Student: The target is an atypical PilZ domain-containing protein from Rhodanobacteraceae, a cyclic di-GMP receptor, and we may have just one domain of it.

Its sequence is: MNASAWDEFQQLLACEGDWLAELEPLSLPLDERMAAGYAERNLAALGMLDVLDERTAEVSDEDSPLVQDLARMDAKLTALIHIINRVLIPDALTRPRHTLRFNAVGALVPPALAPAGEGALLRIRLDACPSFPLELPVRVERRFPDGRVFLTFENHSDALGEGLERMVFRHHRRRVAVTRQGHGPAA

The starting minibinder, 65 residues long, is: MSFPERFRQAVRDVDEALSDPLALQAELIALLGVIREYLREATGQAGIETDNQAFERWVRDERPR

In silico complex, binder last:
Amino acid sequence: MNASAWDEFQQLLACEGDWLAELEPLSLPLDERMAAGYAERNLAALGMLDVLDERTAEVSDEDSPLVQDLARMDAKLTALIHIINRVLIPDALTRPRHTLRFNAVGALVPPALAPAGEGALLRIRLDACPSFPLELPVRVERRFPDGRVFLTFENHSDALGEGLERMVFRHHRRRVAVTRQGHGPAA
Amino acid sequence: MSFPERFRQAVRDVDEALSDPLALQAELIALLGVIREYLREATGQAGIETDNQAFERWVRDERPR
């Protein structure tokens, strides 16, 4: 056992927010075929998120017309992705969301999601593409007195870790940008 | 597979999914992904930094050791 996966989790950037998330029982350790299947699907989902969730740096009216056109096209694609995710199949809008925090180390889940056993499959549907959920085998690492549970990812790979880090990085940048652009009352 | 071929395949996948709302949503998102990958290539050629490029720069230059 390392010094503490919980300590590492707390030291790294994490996504924190409300998402469609669920846990279902999963026997651990995974057999080789199941482990490979989850790894393949998760890398595909992260790859899709890299494309669908990616945004460009802000451009100004001093940039070339080509640069400004590319930025406008990218904004339109983002809007279309949001429309399709919200309008065409609204079932996701009726399911409960859960506040959770996760990064490449693991996930901290609320009492409502706490697994009964020691192994589970954590499914997270991110807003950019709910049709391609992350389905991450997890192990209970720590249960807290308030009912929250810290989960670590089973069968983690460098590729999966980097994909999760990229996702967390994008989330953090957007949280910082939104906070800076939000203003207090005019006065 | 080239962009025109990937685009045509994505359009066929949408057409094949028209009667299944969940499949249709997934294939429409996949089609928009193909288009965004092409736009990302043009964006890189024009010198505009994307989120993923910013991550790579952060990993190289700024991530704590």
């Amino acid at each position: 056992m390392n010094a503490s996966a919980w300590d590492e989790f707390q030291q790294l950037l994490a996504c924190e927010g409300d998402w469609l998330a669920e846990l279902e029982p999963l026997s651990l350790p995974l057999d080789e075929r199941m482990a490979a299947g989850y790894a393949e699907r998760n890398l595909a989902a992260l790859g899709m998120l890299d494309v669908l969730d990616e945004r460009t740096a802000e451009v100004s009216d001093e940039d070339s017309p080509l640069v400004q056109d590319l930025a406008r096209m990218d904004a339109k694609l983002t809007a279309l992705i949001h429309i399709i995710n919200r309008v065409l199949i609204p079932d996701a809008l009726t399911r409960p969301r859960h506040t959770l925090r996760f990064n490449a180390v693991g996930a901290l889940v609320p009492p409502a999601l706490a697994p009964a056993g020691e192994g589970a499959l954590l499914r997270i549907r991110l807003d950019a593409c709910p049709s391609f959920p992350l389905e991450l085998p997890v192990r209970v690492e720590r249960r807290f007195p308030d009912g929250r549970v810290f989960l670590t990812f089973e069968n983690h790979s460098d590729a999966l870790g980097e994909g999760l880090e990229r996702m967390v990085f994008r989330h953090h940048r957007r949280r910082v940008a939104v906070t800076r652009q939000g203003h207090g009352p005019a006065a | 597979m080239s962009f025109p071929e990937r685009f045509r395949q994505a359009v066929r996948d949408v057409d094949e999914a028209l009667s299944d709302p969940l499949a249709l949503q997934a294939e429409l998102i996949a089609l928009l992904g193909v288009i965004r990958e092409y736009l990302r290539e043009a964006t890189g050629q024009a010198g505009i930094e994307t989120d993923n490029q910013a991550f790579e720069r952060w990993v190289r230059d700024e991530r704590p050791r």

What is the site like?

Tutor: It is mostly helical, with hydrophobic residues such as L70, L77, I81 and F169 alongside charged ones such as D74, E165 and R173. Every structure and binding effect we discuss is a prediction, not an experimental finding.

Student: Call the best design so far the incumbent. Following the binder mutation F55V, how does binding compare with the start?

Tutor: It is predicted to be worse, so the start stays. Valine replaces an aromatic ring in helix 3, but neither design can be placed reliably on the target, so contacts cannot explain the loss.

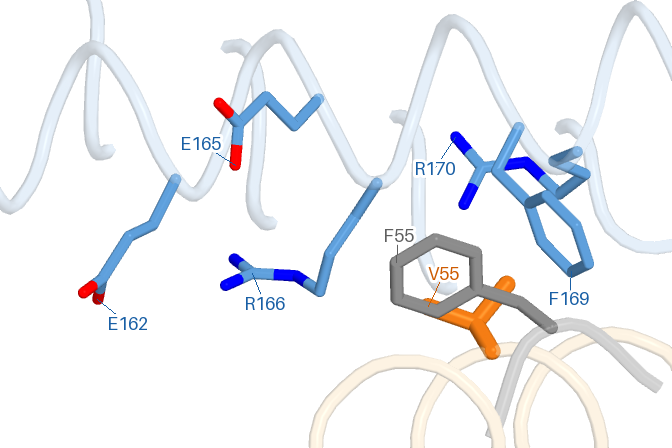
F55V, with the old side chain gray, the new one orange, and target residues including E165, R166 and F169 blue. These views use one predicted model apiece and draw its polar contacts as dashes; a bond that most other predictions lack is treated as absent in the text.

Student: How does P21W fare against the incumbent?

Tutor: It fares far better in the prediction and becomes the incumbent. The binder now has a credible pose, with W21 in helix 2 lying against target I84. The large ring may supply a hydrophobic foothold.

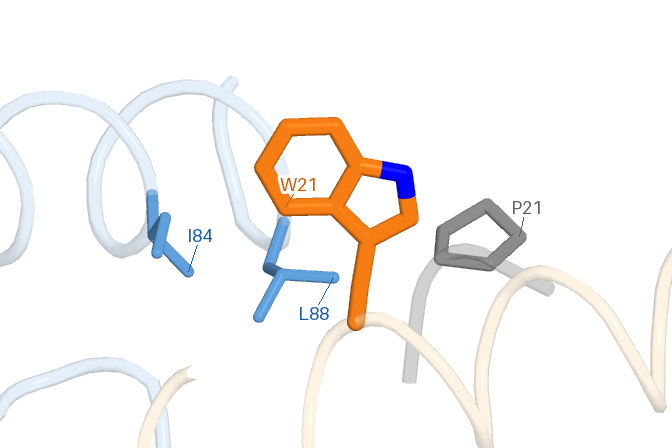
P21W near target I84 and L88, with the old binder laid onto the new pose.

Student: What's the effect of Q25I?

Tutor: Neutral, as modelled, so Q25 stays. In helix 2, it touches target I84 and hydrogen-bonds to N85 and S131. Isoleucine gives up those bonds but adds target I81 and F132, plausibly an even trade.

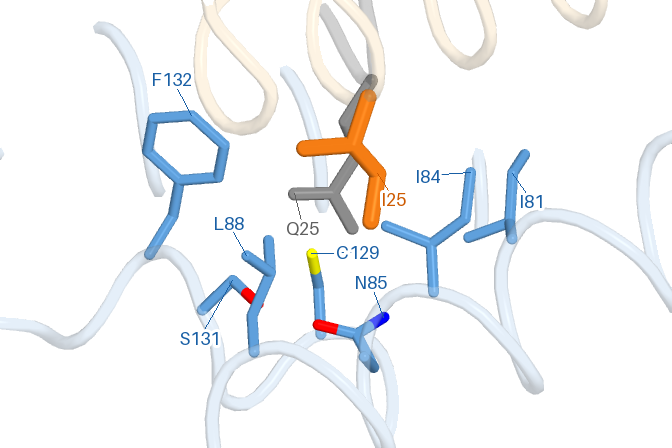
Q25I among target I81, I84, N85, S131 and F132.

Student: How does predicted affinity change with L39I, N52S and R63M?

Tutor: It falls, and all three are dropped. I39 keeps target L70 but loses V67, S52 loses hydrogen bonds to target D50 and R170, and M63 forfeits the salt bridge to target E165. Any of these could contribute.

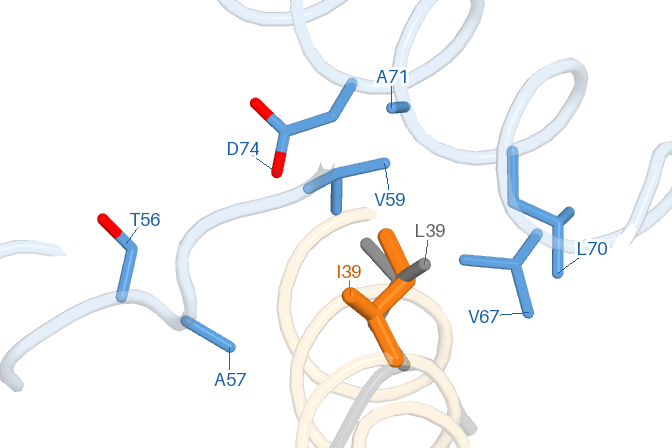
L39I near target V67, L70 and A71.

Student: What consequence do L32R and F55Y have?

Tutor: Predicted binding becomes stronger, and both are carried forward. Like leucine, R32 lies along target D74 and L77, but it also reaches I81 and hydrogen-bonds to T78 and the L52 backbone. Y55 keeps the ring's contacts and adds a hydrogen bond to target E165. Both add polar bonds while preserving packing, so either may be responsible.

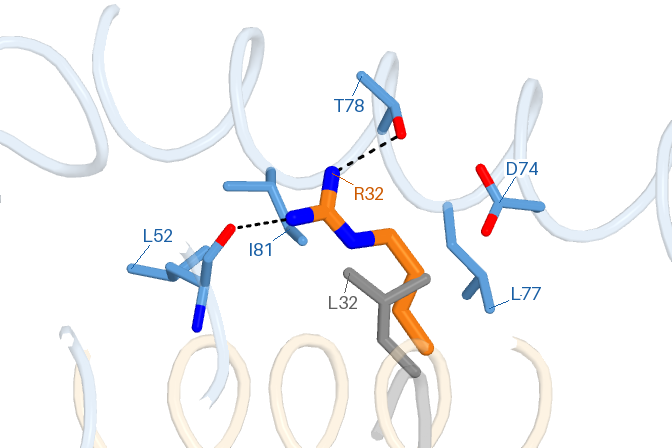
L32R among target L52, D74, L77, T78 and I81.

Student: Would L24I leave the binder binding any differently?

Tutor: Essentially no differently, by prediction, so L24 stays. Leucine in helix 2 rests on target I84, whereas isoleucine only grazes it, apparently at little cost.

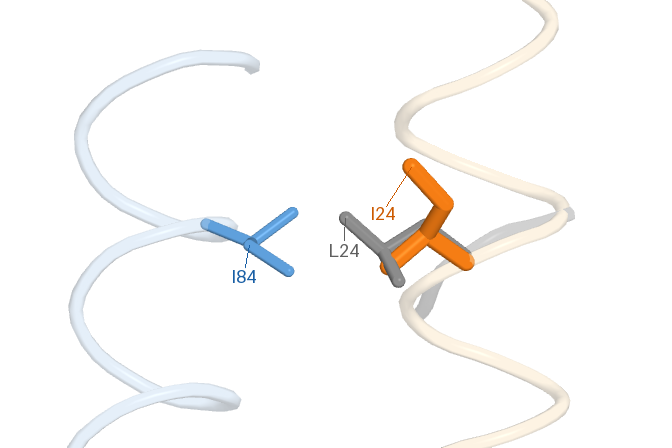
L24I beside target I84.

Student: Following Q25L and N52D, how does the binder compare with the incumbent?

Tutor: It is predicted to bind comparably, and neither is kept. L25 retains glutamine's packing without its hydrogen bonds. D52 trades bonds to target D50 and R170 for a salt bridge to R166, which binder E56 also gains. Gains and losses may cancel.

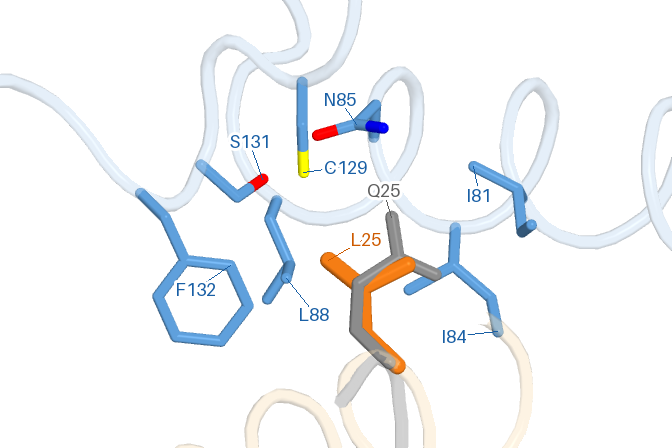
Q25L among target I81, I84, N85, C129 and F132.

Student: How does the step with R12E, W21P and Q53E fare?

Tutor: It fares better in the prediction and becomes the incumbent. Binder positions 12 and 53 have no lasting target contact before or after. W21 touches target I84, V87 and L88, while the restored proline touches only L88. Elsewhere, binder F3 and F7 in helix 1 gain target L70 and M73. A shifted pose or the added negative charge might help, but no mutation is isolated. The tryptophan that helps earlier is dispensable in this setting.

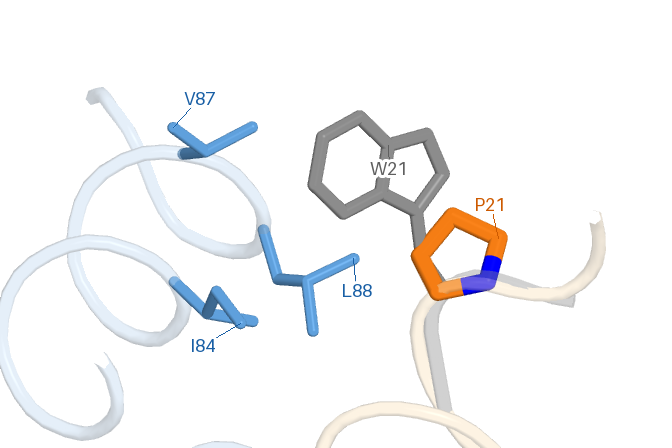
W21P near target I84, V87 and L88.

Student: What's the effect of D51F with R57L?

Tutor: Negative, as computed, so the incumbent stands. In helix 3, L57 removes a positive charge close to target R173, but F51 loses the salt bridge to that same arginine. The ring's extra packing may not repay the loss, though the two mutations cannot be separated.

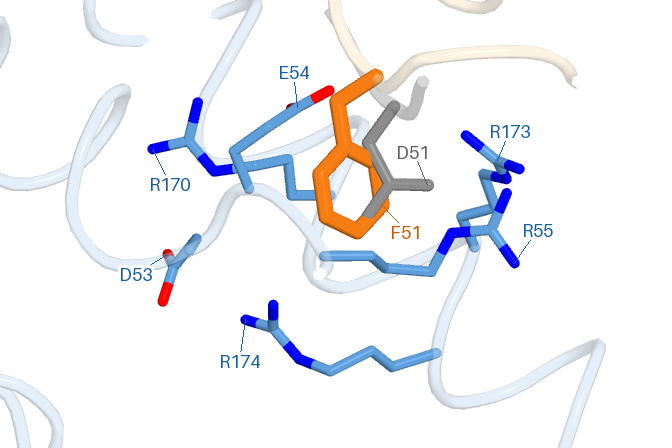
D51F near target E54, R55, R170 and R173.

Student: Describe the change in predicted affinity from I35L and E62H.

Tutor: It holds steady, and neither is adopted. L35 keeps isoleucine's contacts with target L70 and M73 and adds D74, suggesting that either aliphatic shape fits. Binder position 62 makes no stable contact either way.

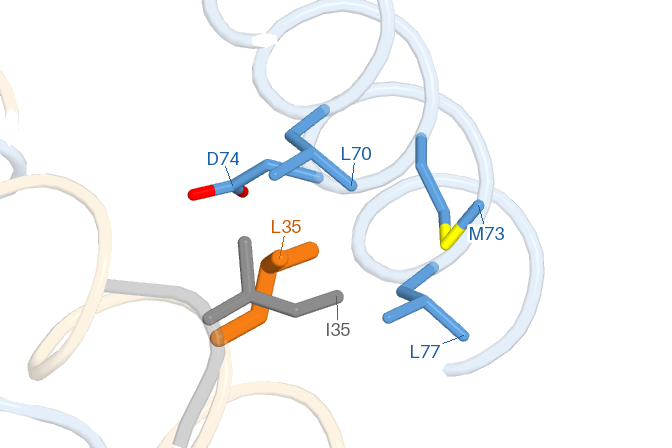
I35L among target L70, M73, D74 and L77.

Student: What consequence does W58Y have?

Tutor: Essentially none is predicted, so W58 stays. In helix 3, tryptophan lies against target E165 and F169, and tyrosine against L13 and F169. A ring against F169 may be enough.

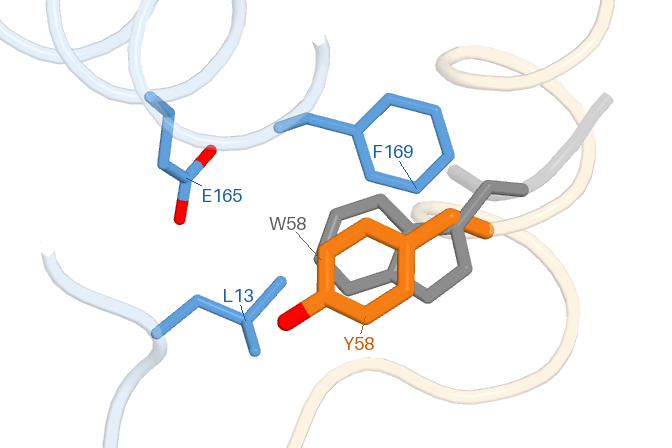
W58Y near target L13, E165 and F169.

Student: Would the binder bind any differently with I29M?

Tutor: Yes, more weakly by prediction, so I29 stays. From helix 2, it nestles among target M48, V51, L52 and I81. Methionine reaches target C129 but loses M48 and V51, so the compact, branched shape probably fills this hydrophobic patch better.

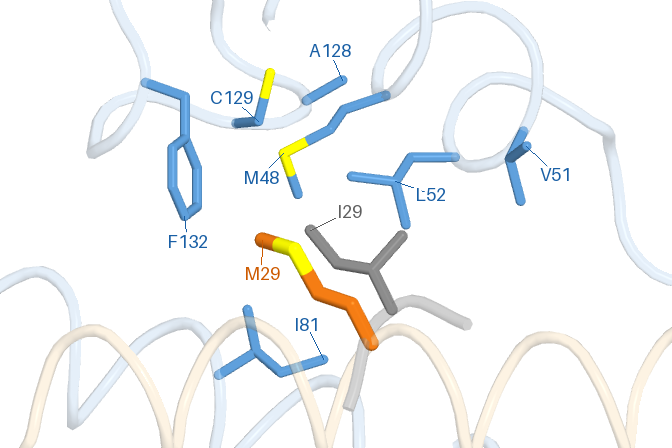
I29M among target M48, V51, L52, I81 and C129.

Student: Following T43I and D51I, how does the binder compare?

Tutor: It is predicted to bind worse, and both are dropped. I43 settles on target A57, which threonine only brushes. I51 still touches target R170 but cannot pair with R173. That salt bridge is again a suspect, again with a second mutation present.

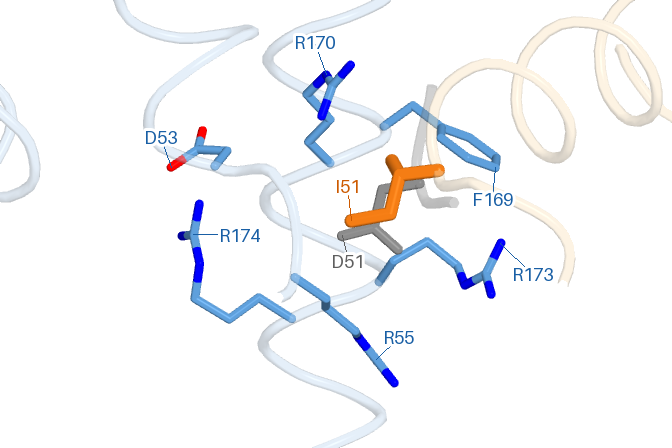
D51I near target R170, R173 and R174.

Student: How does Q25F with R36T fare?

Tutor: It fares worse in the prediction, so the incumbent stands. F25 still packs against target I81 and I84 but loses the hydrogen bonds to I81 and N85. T36 keeps a hydrogen bond to target D74 but loses arginine's salt bridge there and its reach to the E54 backbone. Binder R32 takes over the pairing with D74, apparently without making up the difference.

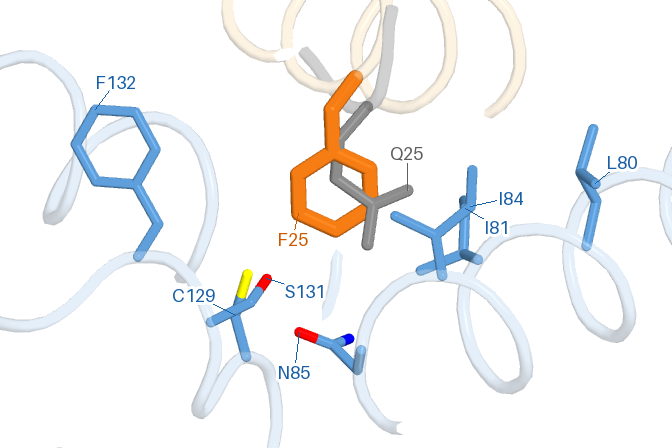
Q25F among target I81, I84, N85 and C129.

Student: What's the effect of I29Y, I35L and Q45F?

Tutor: Strongly negative, as modelled, and none is kept. Y29 loses target M48 and V51, as methionine does, despite a new hydrogen bond to the A128 backbone. F45, in a binder loop, loses glutamine's bond to the backbone of target E58. Since I35L appears tolerated earlier, the other two are likelier causes.

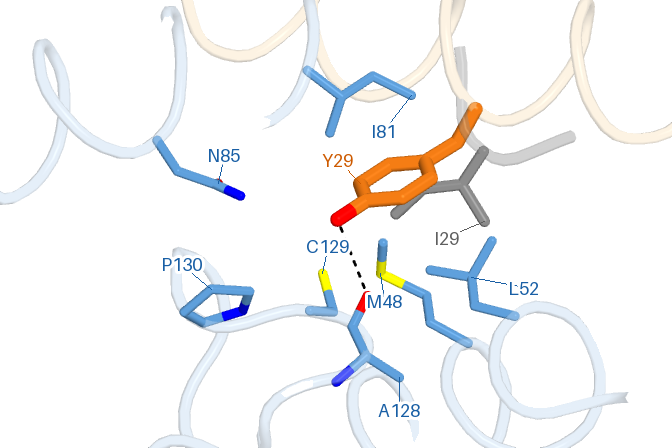
I29Y among target M48, L52, I81, A128 and C129.

Student: How does predicted affinity change with D51N?

Tutor: It holds steady, and D51 stays. Asparagine replaces the salt bridge to target R173 with a hydrogen bond and adds bonds to target D53 and E54. This suggests a polar partner for R173 can suffice without a charge.

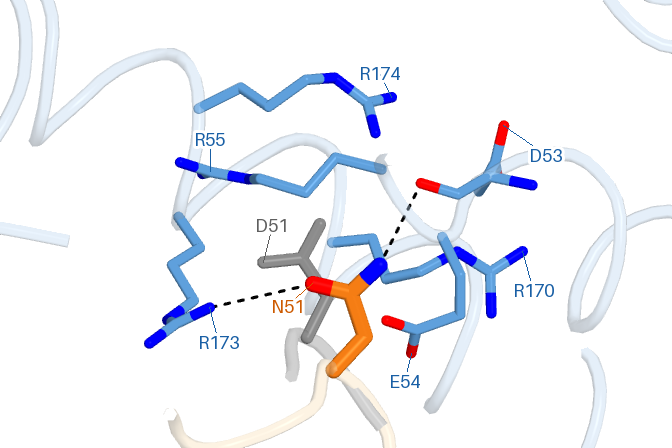
D51N near target D53, E54, R170 and R173.

Student: What consequence does L31N have?

Tutor: Predicted binding becomes weaker, so L31 stays. Leucine in helix 2 sits against target L77, which asparagine hardly reaches, and binder F3 and F7 lose target L70 and M73. A short polar side chain probably loosens this hydrophobic cluster.

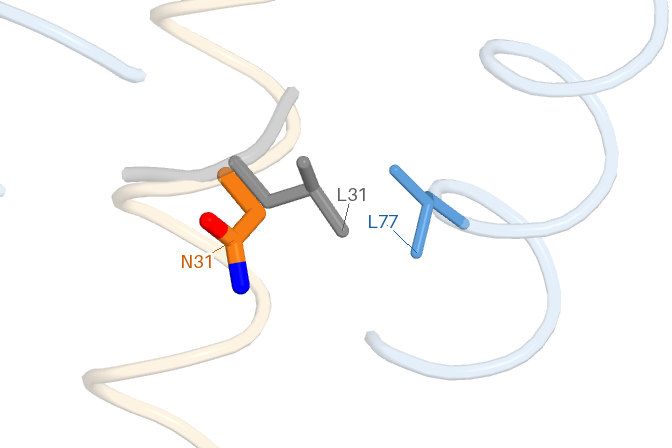
L31N beside target L77.

Student: Which design is best overall?

Tutor: The one carrying R12E, L32R, Q53E and F55Y, with P21 restored. It is predicted to bind far better than the start, with a confidently modelled interface.

Its sequence is: MSFPERFRQAVEDVDEALSDPLALQAELIALRGVIREYLREATGQAGIETDNEAYERWVRDERPR

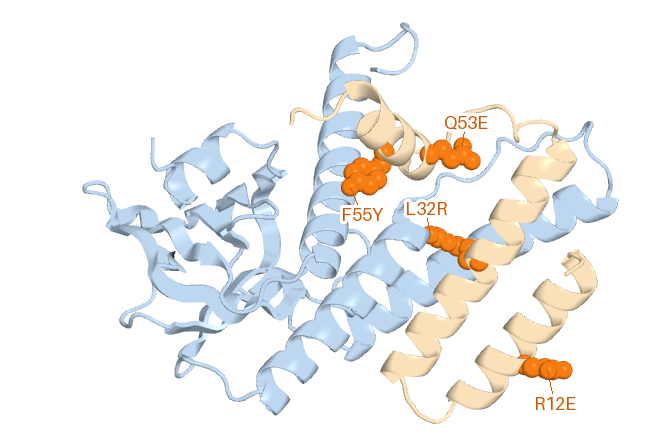
The final complex, with the target pale blue, the binder pale orange, and side chains that differ from the start as orange spheres.

Student: What does this target want from a binder?

Tutor: The predictions favor a hydrophobic face on helix 2: branched I29 against target M48, V51, L52 and I81, L31 against target L77, and aliphatic residues at 35 and 39 around target L70, supported by binder F3 and F7. Long arginines at 32 and 36 combine packing with polar bonds to target T78 and D74. Binder position 25 accepts glutamine or an aliphatic side chain.

On helix 3, they favor aromatic rings at 55 and 58 against target F169, and aspartate or asparagine at 51 facing target R173. Binder N52 and the loop residue R63 add polar links to target R170 and E165.

They disfavor methionine at 29, asparagine at 31 and valine at 55. Less certainly, because the evidence comes from combined mutations, they also disfavor aromatics at 25, 29 or 45, a short residue at 36, and hydrophobic residues at 51.